Substitutions in a nanobody against CheW

A phenylalanine on a loop of the chemotaxis protein CheW from Paenibacillaceae marks the site studied here. Prolines, aliphatic side chains and a tyrosine lie nearby, with polar residues along one edge. The binder is a 115-residue nanobody. All structures and outcomes come from structure prediction, and none has been tested experimentally.

Target sequence: MLLEQTQFIEFQIDQERYAFYIEDVQEIIKIQVLKQFPHAIPYVKGVINLRGQIVPVVSLRGLFHYREVEPTKDTRIIFVNHNNSIIGVIVDEVQRVASFSTIQPPPEKVGDMKGSTFVGIGVAEDGLVAIIRIGQIL

Starting nanobody: QVQLQESGGGLVQPGGSLRLSCAASGSISSFISVGWYRQPPGKQREWVATIFFFGLTFYADSVKGRFAISRDNAKNTVYLQMNDLKPEDTAVYYCNAVNFDDTSWGQGTQVTVSS

The predicted pose of the binder on its target:
Amino acid sequence: MLLEQTQFIEFQIDQERYAFYIEDVQEIIKIQVLKQFPHAIPYVKGVINLRGQIVPVVSLRGLFHYREVEPTKDTRIIFVNHNNSIIGVIVDEVQRVASFSTIQPPPEKVGDMKGSTFVGIGVAEDGLVAIIRIGQIL
Amino acid sequence: QVQLQESGGGLVQPGGSLRLSCAASGSISSFISVGWYRQPPGKQREWVATIFFFGLTFYADSVKGRFAISRDNAKNTVYLQMNDLKPEDTAVYYCNAVNFDDTSWGQGTQVTVSS
Repeated sequence: MLLEQTQFIEFQIDQERYAFYIEDVQEIIKIQVLKQFPHAIPYVKGVINLRGQIVPVVSLRGLFHYREVEPTKDTRIIFVNHNNSIIGVIVDEVQRVASFSTIQPPPEKVGDMKGSTFVGIGVAEDGLVAIIRIGQIL
Repeated sequence: QVQLQESGGGLVQPGGSLRLSCAASGSISSFISVGWYRQPPGKQREWVATIFFFGLTFYADSVKGRFAISRDNAKNTVYLQMNDLKPEDTAVYYCNAVNFDDTSWGQGTQVTVSS
């Protein structure tokens, strides 16, 4: 019997380490100018045309109530699947494809956020990584 | 210009439920998004919930877990299911349909939550 090792896309927001399941990730691109439209959703930064689909792009800093910052050369948009839809997620930096030897249940709190926001905590050699799915944040 | 008409408002006790409807005169699936806003008495209009093209939904923190936005493209209608209503949900509720060039607003429907 072959054991499938679960893989993640690891990224950072304000030097805190997070990860998405790799199977949720469609692609990752450098930040680019987003097309604006009238709206009042505080964390939606605009839309982008992704291969003929209009995709909303959200700030994960905004969703997590971090202070917004100006994009840098490291800023990325991670496109993730959620309920047969695609959403772009702005992160400060994408680190690596990761696997974790241990995934622990989330504590009651991770920073200022409820632990129920997170799927689990990945244990890496050099620290802890909060594992998320976009549907638990929206 | 697409015209929008809200309905389904009314008087309800705390803990009750209402479903608002936003009927469009044209195809609802041609918009980037359709959203619900509310204006409480004596306050500015505030965002409540939005449904995007392809069905992605977003909610204000104050209504997450209690309200659900959905749409029926065949009826050109967007719904707001409001559960566990509280006095602070009292407001005129407006729907709003958005394209890059155009924004359309309905005339509003009153929701009053009172014991």

Numbering runs sequentially along each chain, not by an antibody scheme. Substitutions are always in the binder, and each variant is compared with the baseline, the best design so far.

1. Scored methionine in place of Leu56, aspartate in place of Phe58 and serine in place of Tyr59, all in CDR2. Predicted verdict: a large loss. Leu56 rests against the target's Pro56, Ser85 and Ile87, and Phe58 against its Ile41, Tyr43, Val44, Val58, Ile87 and Leu138, while Tyr59 only grazes Tyr43. The variant has no reliable pose. A charge in that hydrophobic patch is a plausible cause, though not isolated.

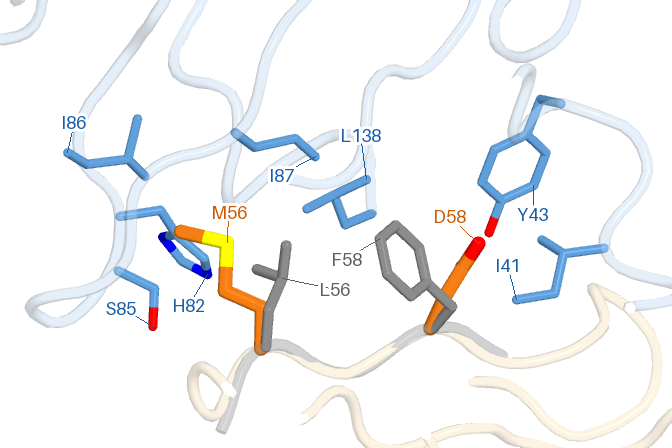
Asp58 and Met56 laid onto the earlier pose near target Ile41, Tyr43 and Ile87, with old side chains gray, new ones orange and target residues blue. These views use one predicted model apiece and draw its polar contacts as dashes; some don't hold up in repeat predictions, and the text doesn't count them.

2. In the event of tryptophan in place of Thr50, affinity for the target will probably decrease sharply. This CDR2 threonine sits against the target's Ile41, as do the binder's Trp47 and Phe52. With tryptophan the model cannot place the binder confidently, suggesting there is no room for a double ring.

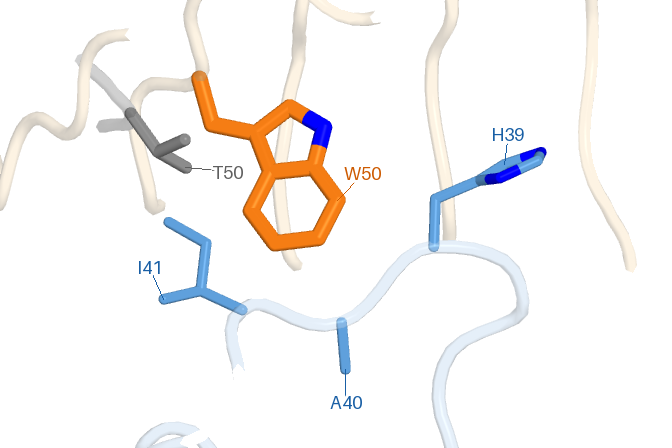
Tryptophan in place of Thr50, with target His39, Ala40 and Ile41.

3. Our model suggests that tryptophan in place of Phe54, tyrosine in place of Gly55 and arginine in place of Tyr59 together hardly affect recognition of the target. Trp54 gives up the phenylalanine's contact with target Gln53 and its backbone hydrogen bond to Ser85. Tyr55 reaches the target's Asn83 and Asn84 and hydrogen-bonds to their backbone, while Arg59 remains peripheral. Gains and losses may cancel, and the baseline stays.

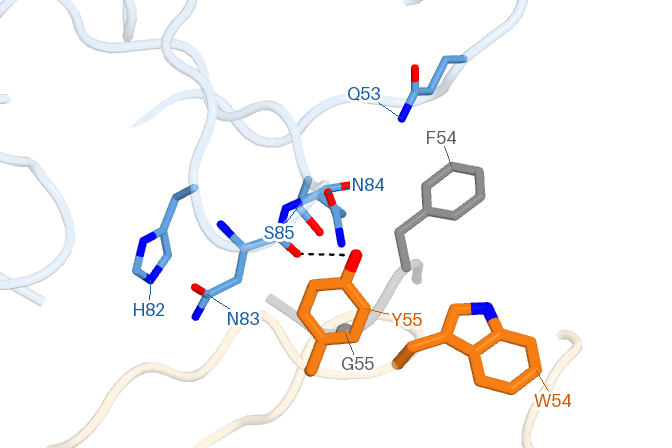
Tyr55 and Trp54, with target Gln53, Asn83, Asn84 and Ser85.

4. Under asparagine in place of Phe100, the predicted affinity of this binder moves downward. The CDR3 ring lies against the target's Lys35, Phe37 and Val47. A short amide probably cannot cover that surface, and no dependable pose emerges.

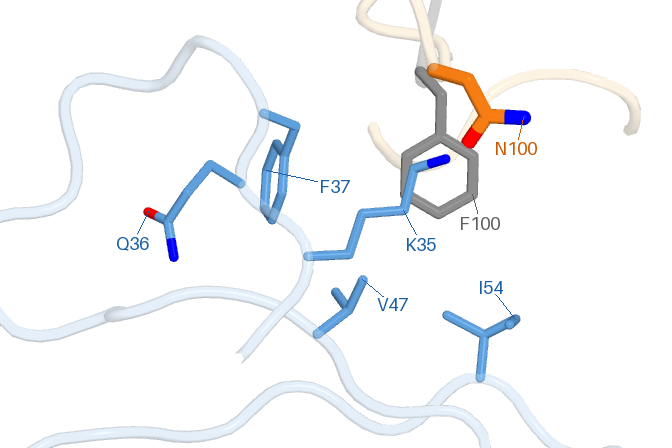
Asparagine in place of Phe100, with target Lys35, Phe37 and Val47.

5. Scored asparagine in place of Phe53. Predicted verdict: a large gain. Neither residue at this CDR2 position holds a steady contact with the target, so contacts do not explain the result. Asparagine may favor the loop's conformation or suit an exposed position better. Asn53 enters the baseline.

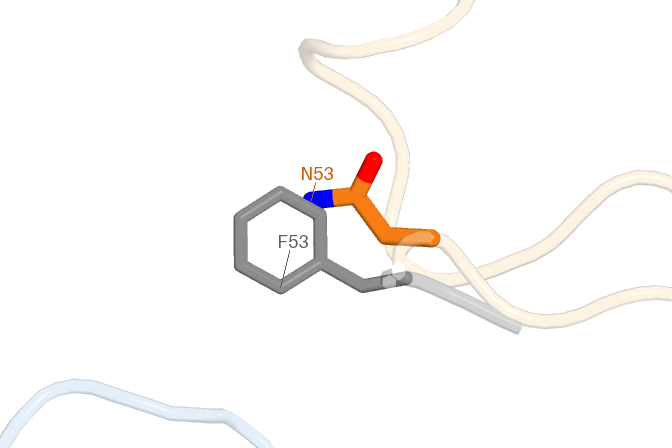
Asparagine in place of Phe53, with no target residue near enough to draw.

6. In the event of valine in place of Ile32, predicted affinity decreases. Both side chains at this CDR1 position touch the target's Phe37. Valine is one carbon shorter and may fit the ring less snugly, but the contacts themselves show no difference. Ile32 stays.

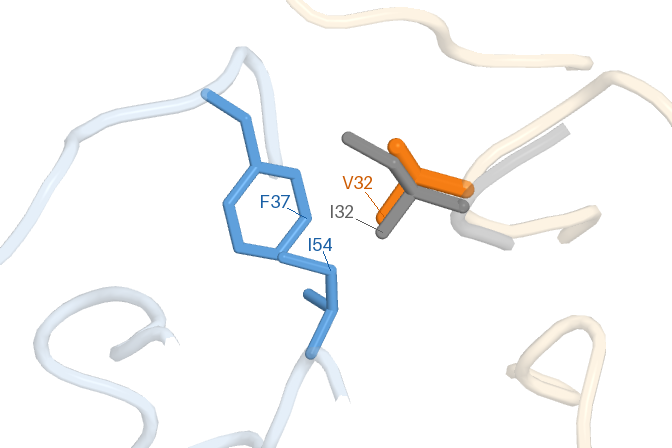
Valine in place of Ile32, with target Phe37 and Ile54.

7. Our model suggests that arginine in place of Thr50 strongly hinders recognition of the target. Arginine still meets target Ile41, but the binder's Trp47 loses the target's Pro42, Phe58 loses Pro56 and Lys64 loses Leu138. As with tryptophan, a large side chain here seems to disrupt the surrounding fit.

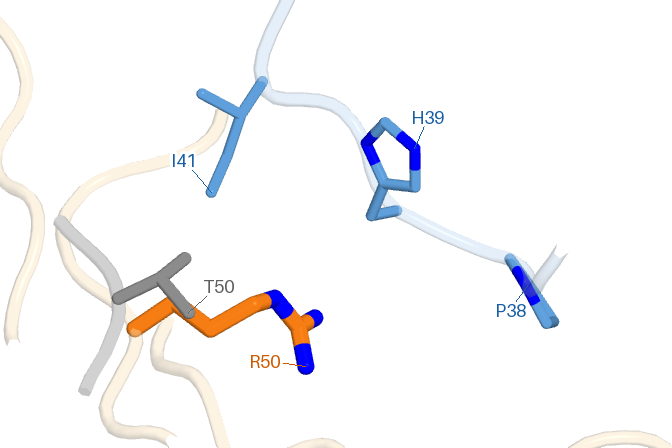
Arginine in place of Thr50, with target Pro38, His39 and Ile41.

8. Under tryptophan in place of Phe52, tyrosine in place of Phe58 and isoleucine in place of Val98, predicted affinity moves steeply downward. In the baseline, Phe52 contacts the target's Phe37, Ile41 and Pro56, Phe58 covers the patch around Tyr43 and Ile87, and Val98 in CDR3 meets Pro38. All three grow, and the pose becomes uncertain. Crowding is likely, but no single substitution can be blamed.

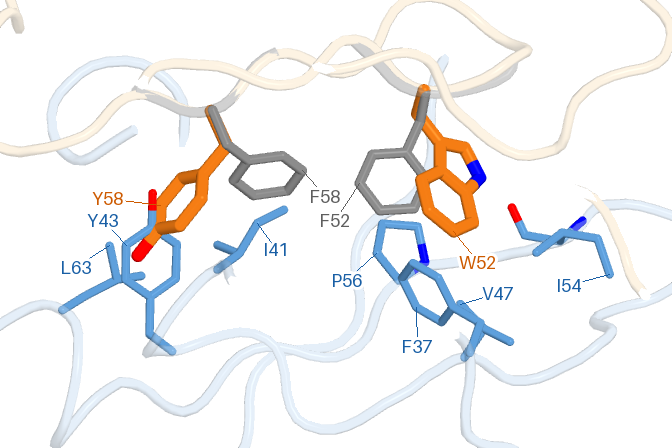
Tyr58 and Trp52 laid onto the earlier pose, with target Phe37, Ile41, Tyr43 and Pro56.

9. Scored asparagine in place of Phe54. Predicted verdict: a gain. The position loses its contact with target Gln53, keeps its backbone hydrogen bond to Ser85 and adds a bond to the backbone of Ile86. The binder's Leu56 also reaches the target's His82, and Thr103 reaches Pro38. A smaller residue may settle more easily against this polar edge. Asn54 is carried forward.

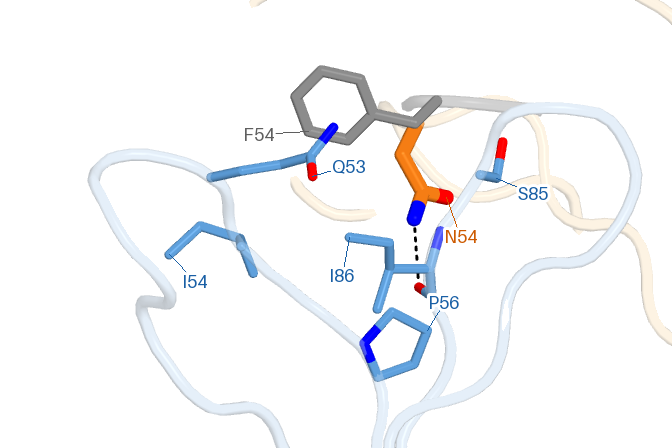
Asparagine in place of Phe54, with target Gln53, Ser85 and Ile86.

10. In the event of glutamine in place of Val98, affinity will probably decrease. Glutamine leaves the target's Pro38 for Phe37 and hydrogen-bonds to the backbone of His39. Several contacts form elsewhere, but the binder's framework Tyr37 loses target Ala40, and Thr103 loses Pro38. The new bond apparently does not make up for the compact fit of valine.

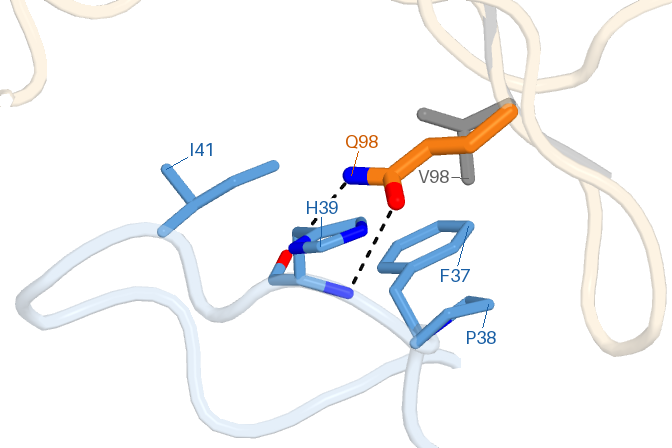
Glutamine in place of Val98, with target Phe37, Pro38 and His39.

11. Our model suggests that glycine in place of Asn54 leaves recognition of the target about the same. The backbone hydrogen bond to target Ser85 survives, the bond to Ile86 goes, and the binder's Phe58 picks up Ile41. The benefit of asparagine may therefore owe more to removing the ring than to its extra bond. Asn54 stays.

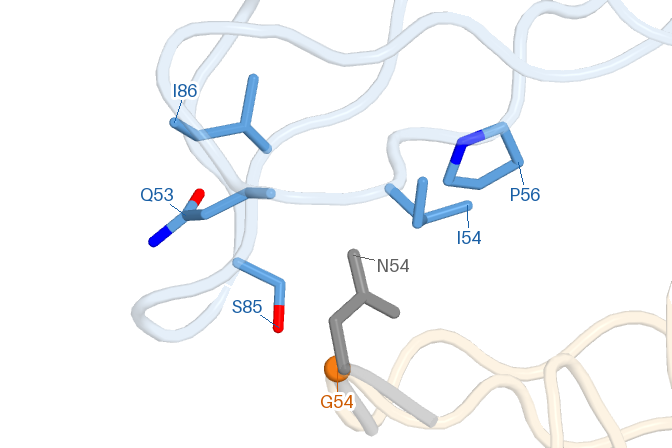
Glycine in place of Asn54, with target Gln53, Ser85 and Ile86.

12. Under leucine in place of Val98, predicted affinity moves far downward. Leucine touches both Phe37 and Pro38 of the target. The binder's Phe100 exchanges Phe37 for target Ile54 and a backbone hydrogen bond to Lys35, and Tyr37 again loses Ala40. Even a hydrophobic replacement seems to unsettle its neighbors when the shape differs.

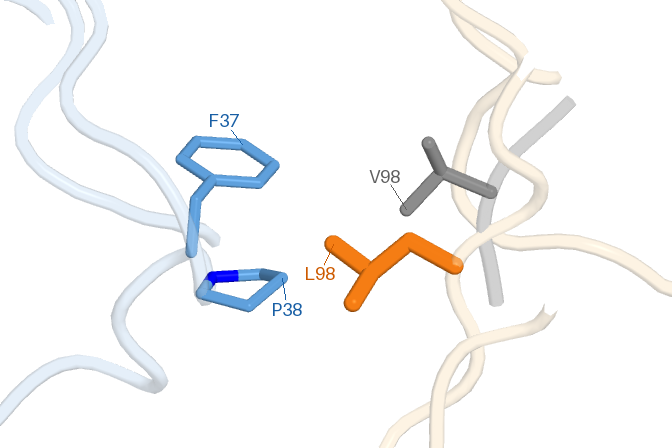
Leucine in place of Val98, with target Phe37 and Pro38.

13. Scored arginine in place of Ser30, alanine in place of Leu56 and glutamate in place of Thr103. Predicted verdict: a gain. Position 30 in CDR1 has no steady target contact either way. Ala56 gives up the target's Pro56 and His82, keeps Ile87 and makes a backbone hydrogen bond to Ser85, while Glu103 in CDR3 only brushes Pro38. The binder's Asn54 gains Gln53, and Phe100 loses Phe37. CDR2 may sit closer, but the credit cannot be divided. All three join the baseline.

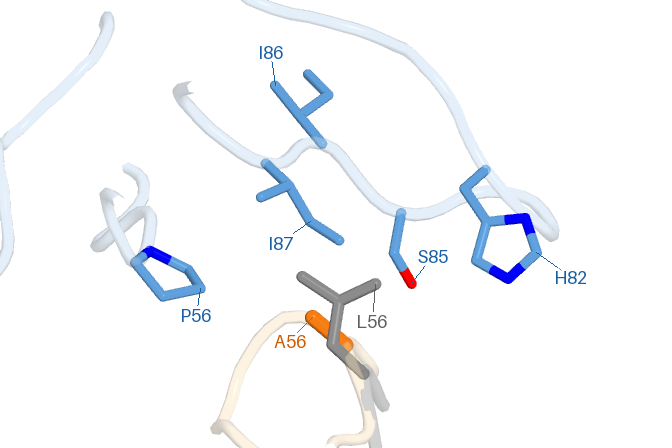
Alanine in place of Leu56, with target Pro56, His82, Ser85 and Ile87.

14. In the event of leucine in place of Ser33, alanine in place of Val98 and threonine in place of Glu103, affinity will probably decrease. Leu33 in CDR1 makes fuller contact with the target's Phe37, but Ala98 scarcely reaches it and loses Pro38. Thr103 only skims His39. The binder's Phe52 shifts from target Ile41 toward Val44 and Val47, and Tyr37 loses Ala40 once more. Alanine may leave a gap, though its effect is not isolated.

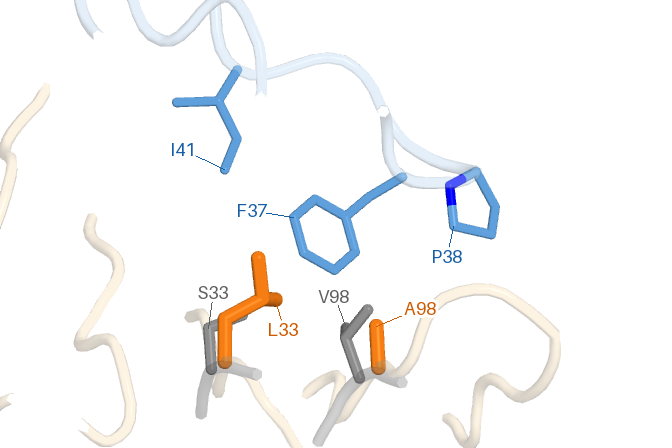
Ala98 and Leu33, with target Phe37, Pro38 and Ile41.

15. Our model suggests that tyrosine in place of Phe52 greatly hinders recognition of the target. The ring keeps the target's Phe37 and Pro56 but loses Ile41, and the binder's Trp47 loses Pro42. The added hydroxyl is probably hard to accommodate in such nonpolar surroundings.

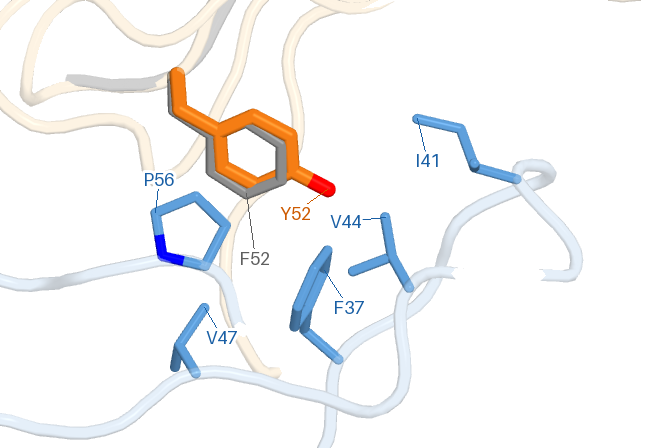
Tyrosine in place of Phe52, with target Phe37, Ile41, Val47 and Pro56.

16. Under lysine in place of Asn54, predicted affinity moves downward. The hydrogen bonds to the target's Ser85 and Ile86 both disappear, and lysine makes only glancing contact with Gln53 and nearby residues. Since glycine is tolerated, the long charged chain and the lost Ser85 bond are likelier causes than the missing amide.

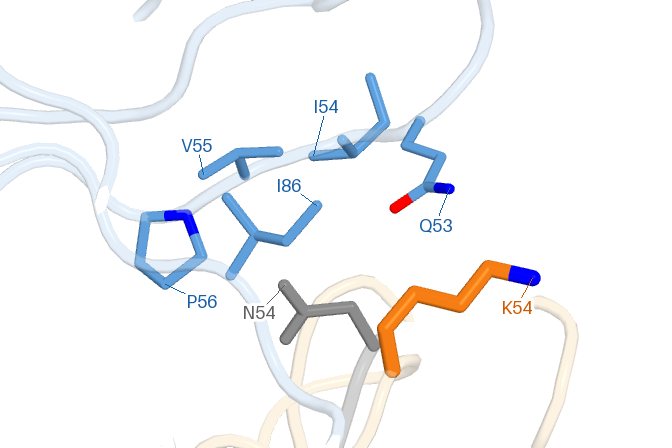
Lysine in place of Asn54, with target Gln53, Ile54 and Ile86.

17. Scored proline in place of Phe52, tryptophan in place of Asn54 and threonine in place of Phe58. Predicted verdict: a large loss. The binder adopts a different pose. Pro52 retains only target Phe37, while Trp54 leaves the polar edge for Phe37, Val44, Val47 and Pro56. Thr58 meets Ile41 and bonds to the His39 backbone. Removing both central rings probably undoes the original fit.

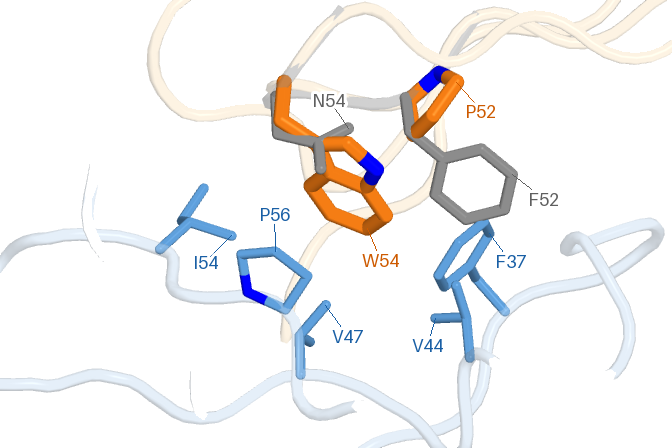
Trp54 and Pro52, with the old binder laid onto the new pose near target Phe37, Val44, Val47 and Pro56.

18. In the event of methionine in place of Phe52, affinity will probably stay put. Methionine keeps the target's Phe37 and Pro56. Like tyrosine it loses Ile41, but here the binder's Phe58 picks up Ile41 and Val44. A flexible nonpolar chain can apparently stand in for the ring. The baseline keeps Phe52.

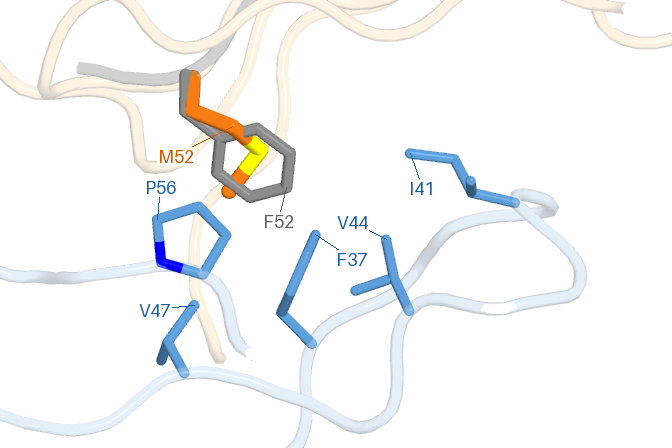
Methionine in place of Phe52, with target Phe37, Ile41, Val44 and Pro56.

The best design is variant 13, which differs from the start by Arg30, Asn53, Asn54, Ala56 and Glu103. Its interface is modelled with confidence, and it is predicted to bind far better than the starting nanobody.

Final sequence: QVQLQESGGGLVQPGGSLRLSCAASGSISRFISVGWYRQPPGKQREWVATIFNNGATFYADSVKGRFAISRDNAKNTVYLQMNDLKPEDTAVYYCNAVNFDDESWGQGTQVTVSS

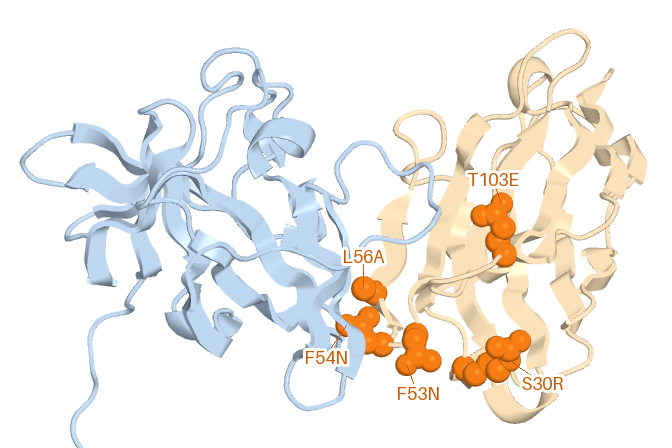
The final complex, with the target pale blue, the binder pale orange and side chains that differ from the start as orange spheres.

The predictions favor a closely fitted hydrophobic center. Around the target's Phe37 and Pro38, they prefer isoleucine at binder position 32, valine at 98 and phenylalanine or methionine at 52. Phe100 covers the target's Lys35 and Val47, and Phe58 its patch of Tyr43, Pro56, Val58, Ile87 and Leu138, although position 58 is never varied alone. A small Thr50 suits target Ile41. The framework contributes too, with Tyr37 on Ala40, Trp47 on Ile41 and Pro42, and Lys64 on Ile137 and Leu138.

At the edge around the target's Ser85, the predictions favor small residues that make backbone hydrogen bonds: asparagine or glycine at 54, and possibly alanine at 56. Asparagine is preferred to phenylalanine at 53, despite making no steady contact. The predictions argue against bulk at 50, a hydroxyl on the ring at 52, lysine at 54, longer side chains at 98 and a short polar residue at 100.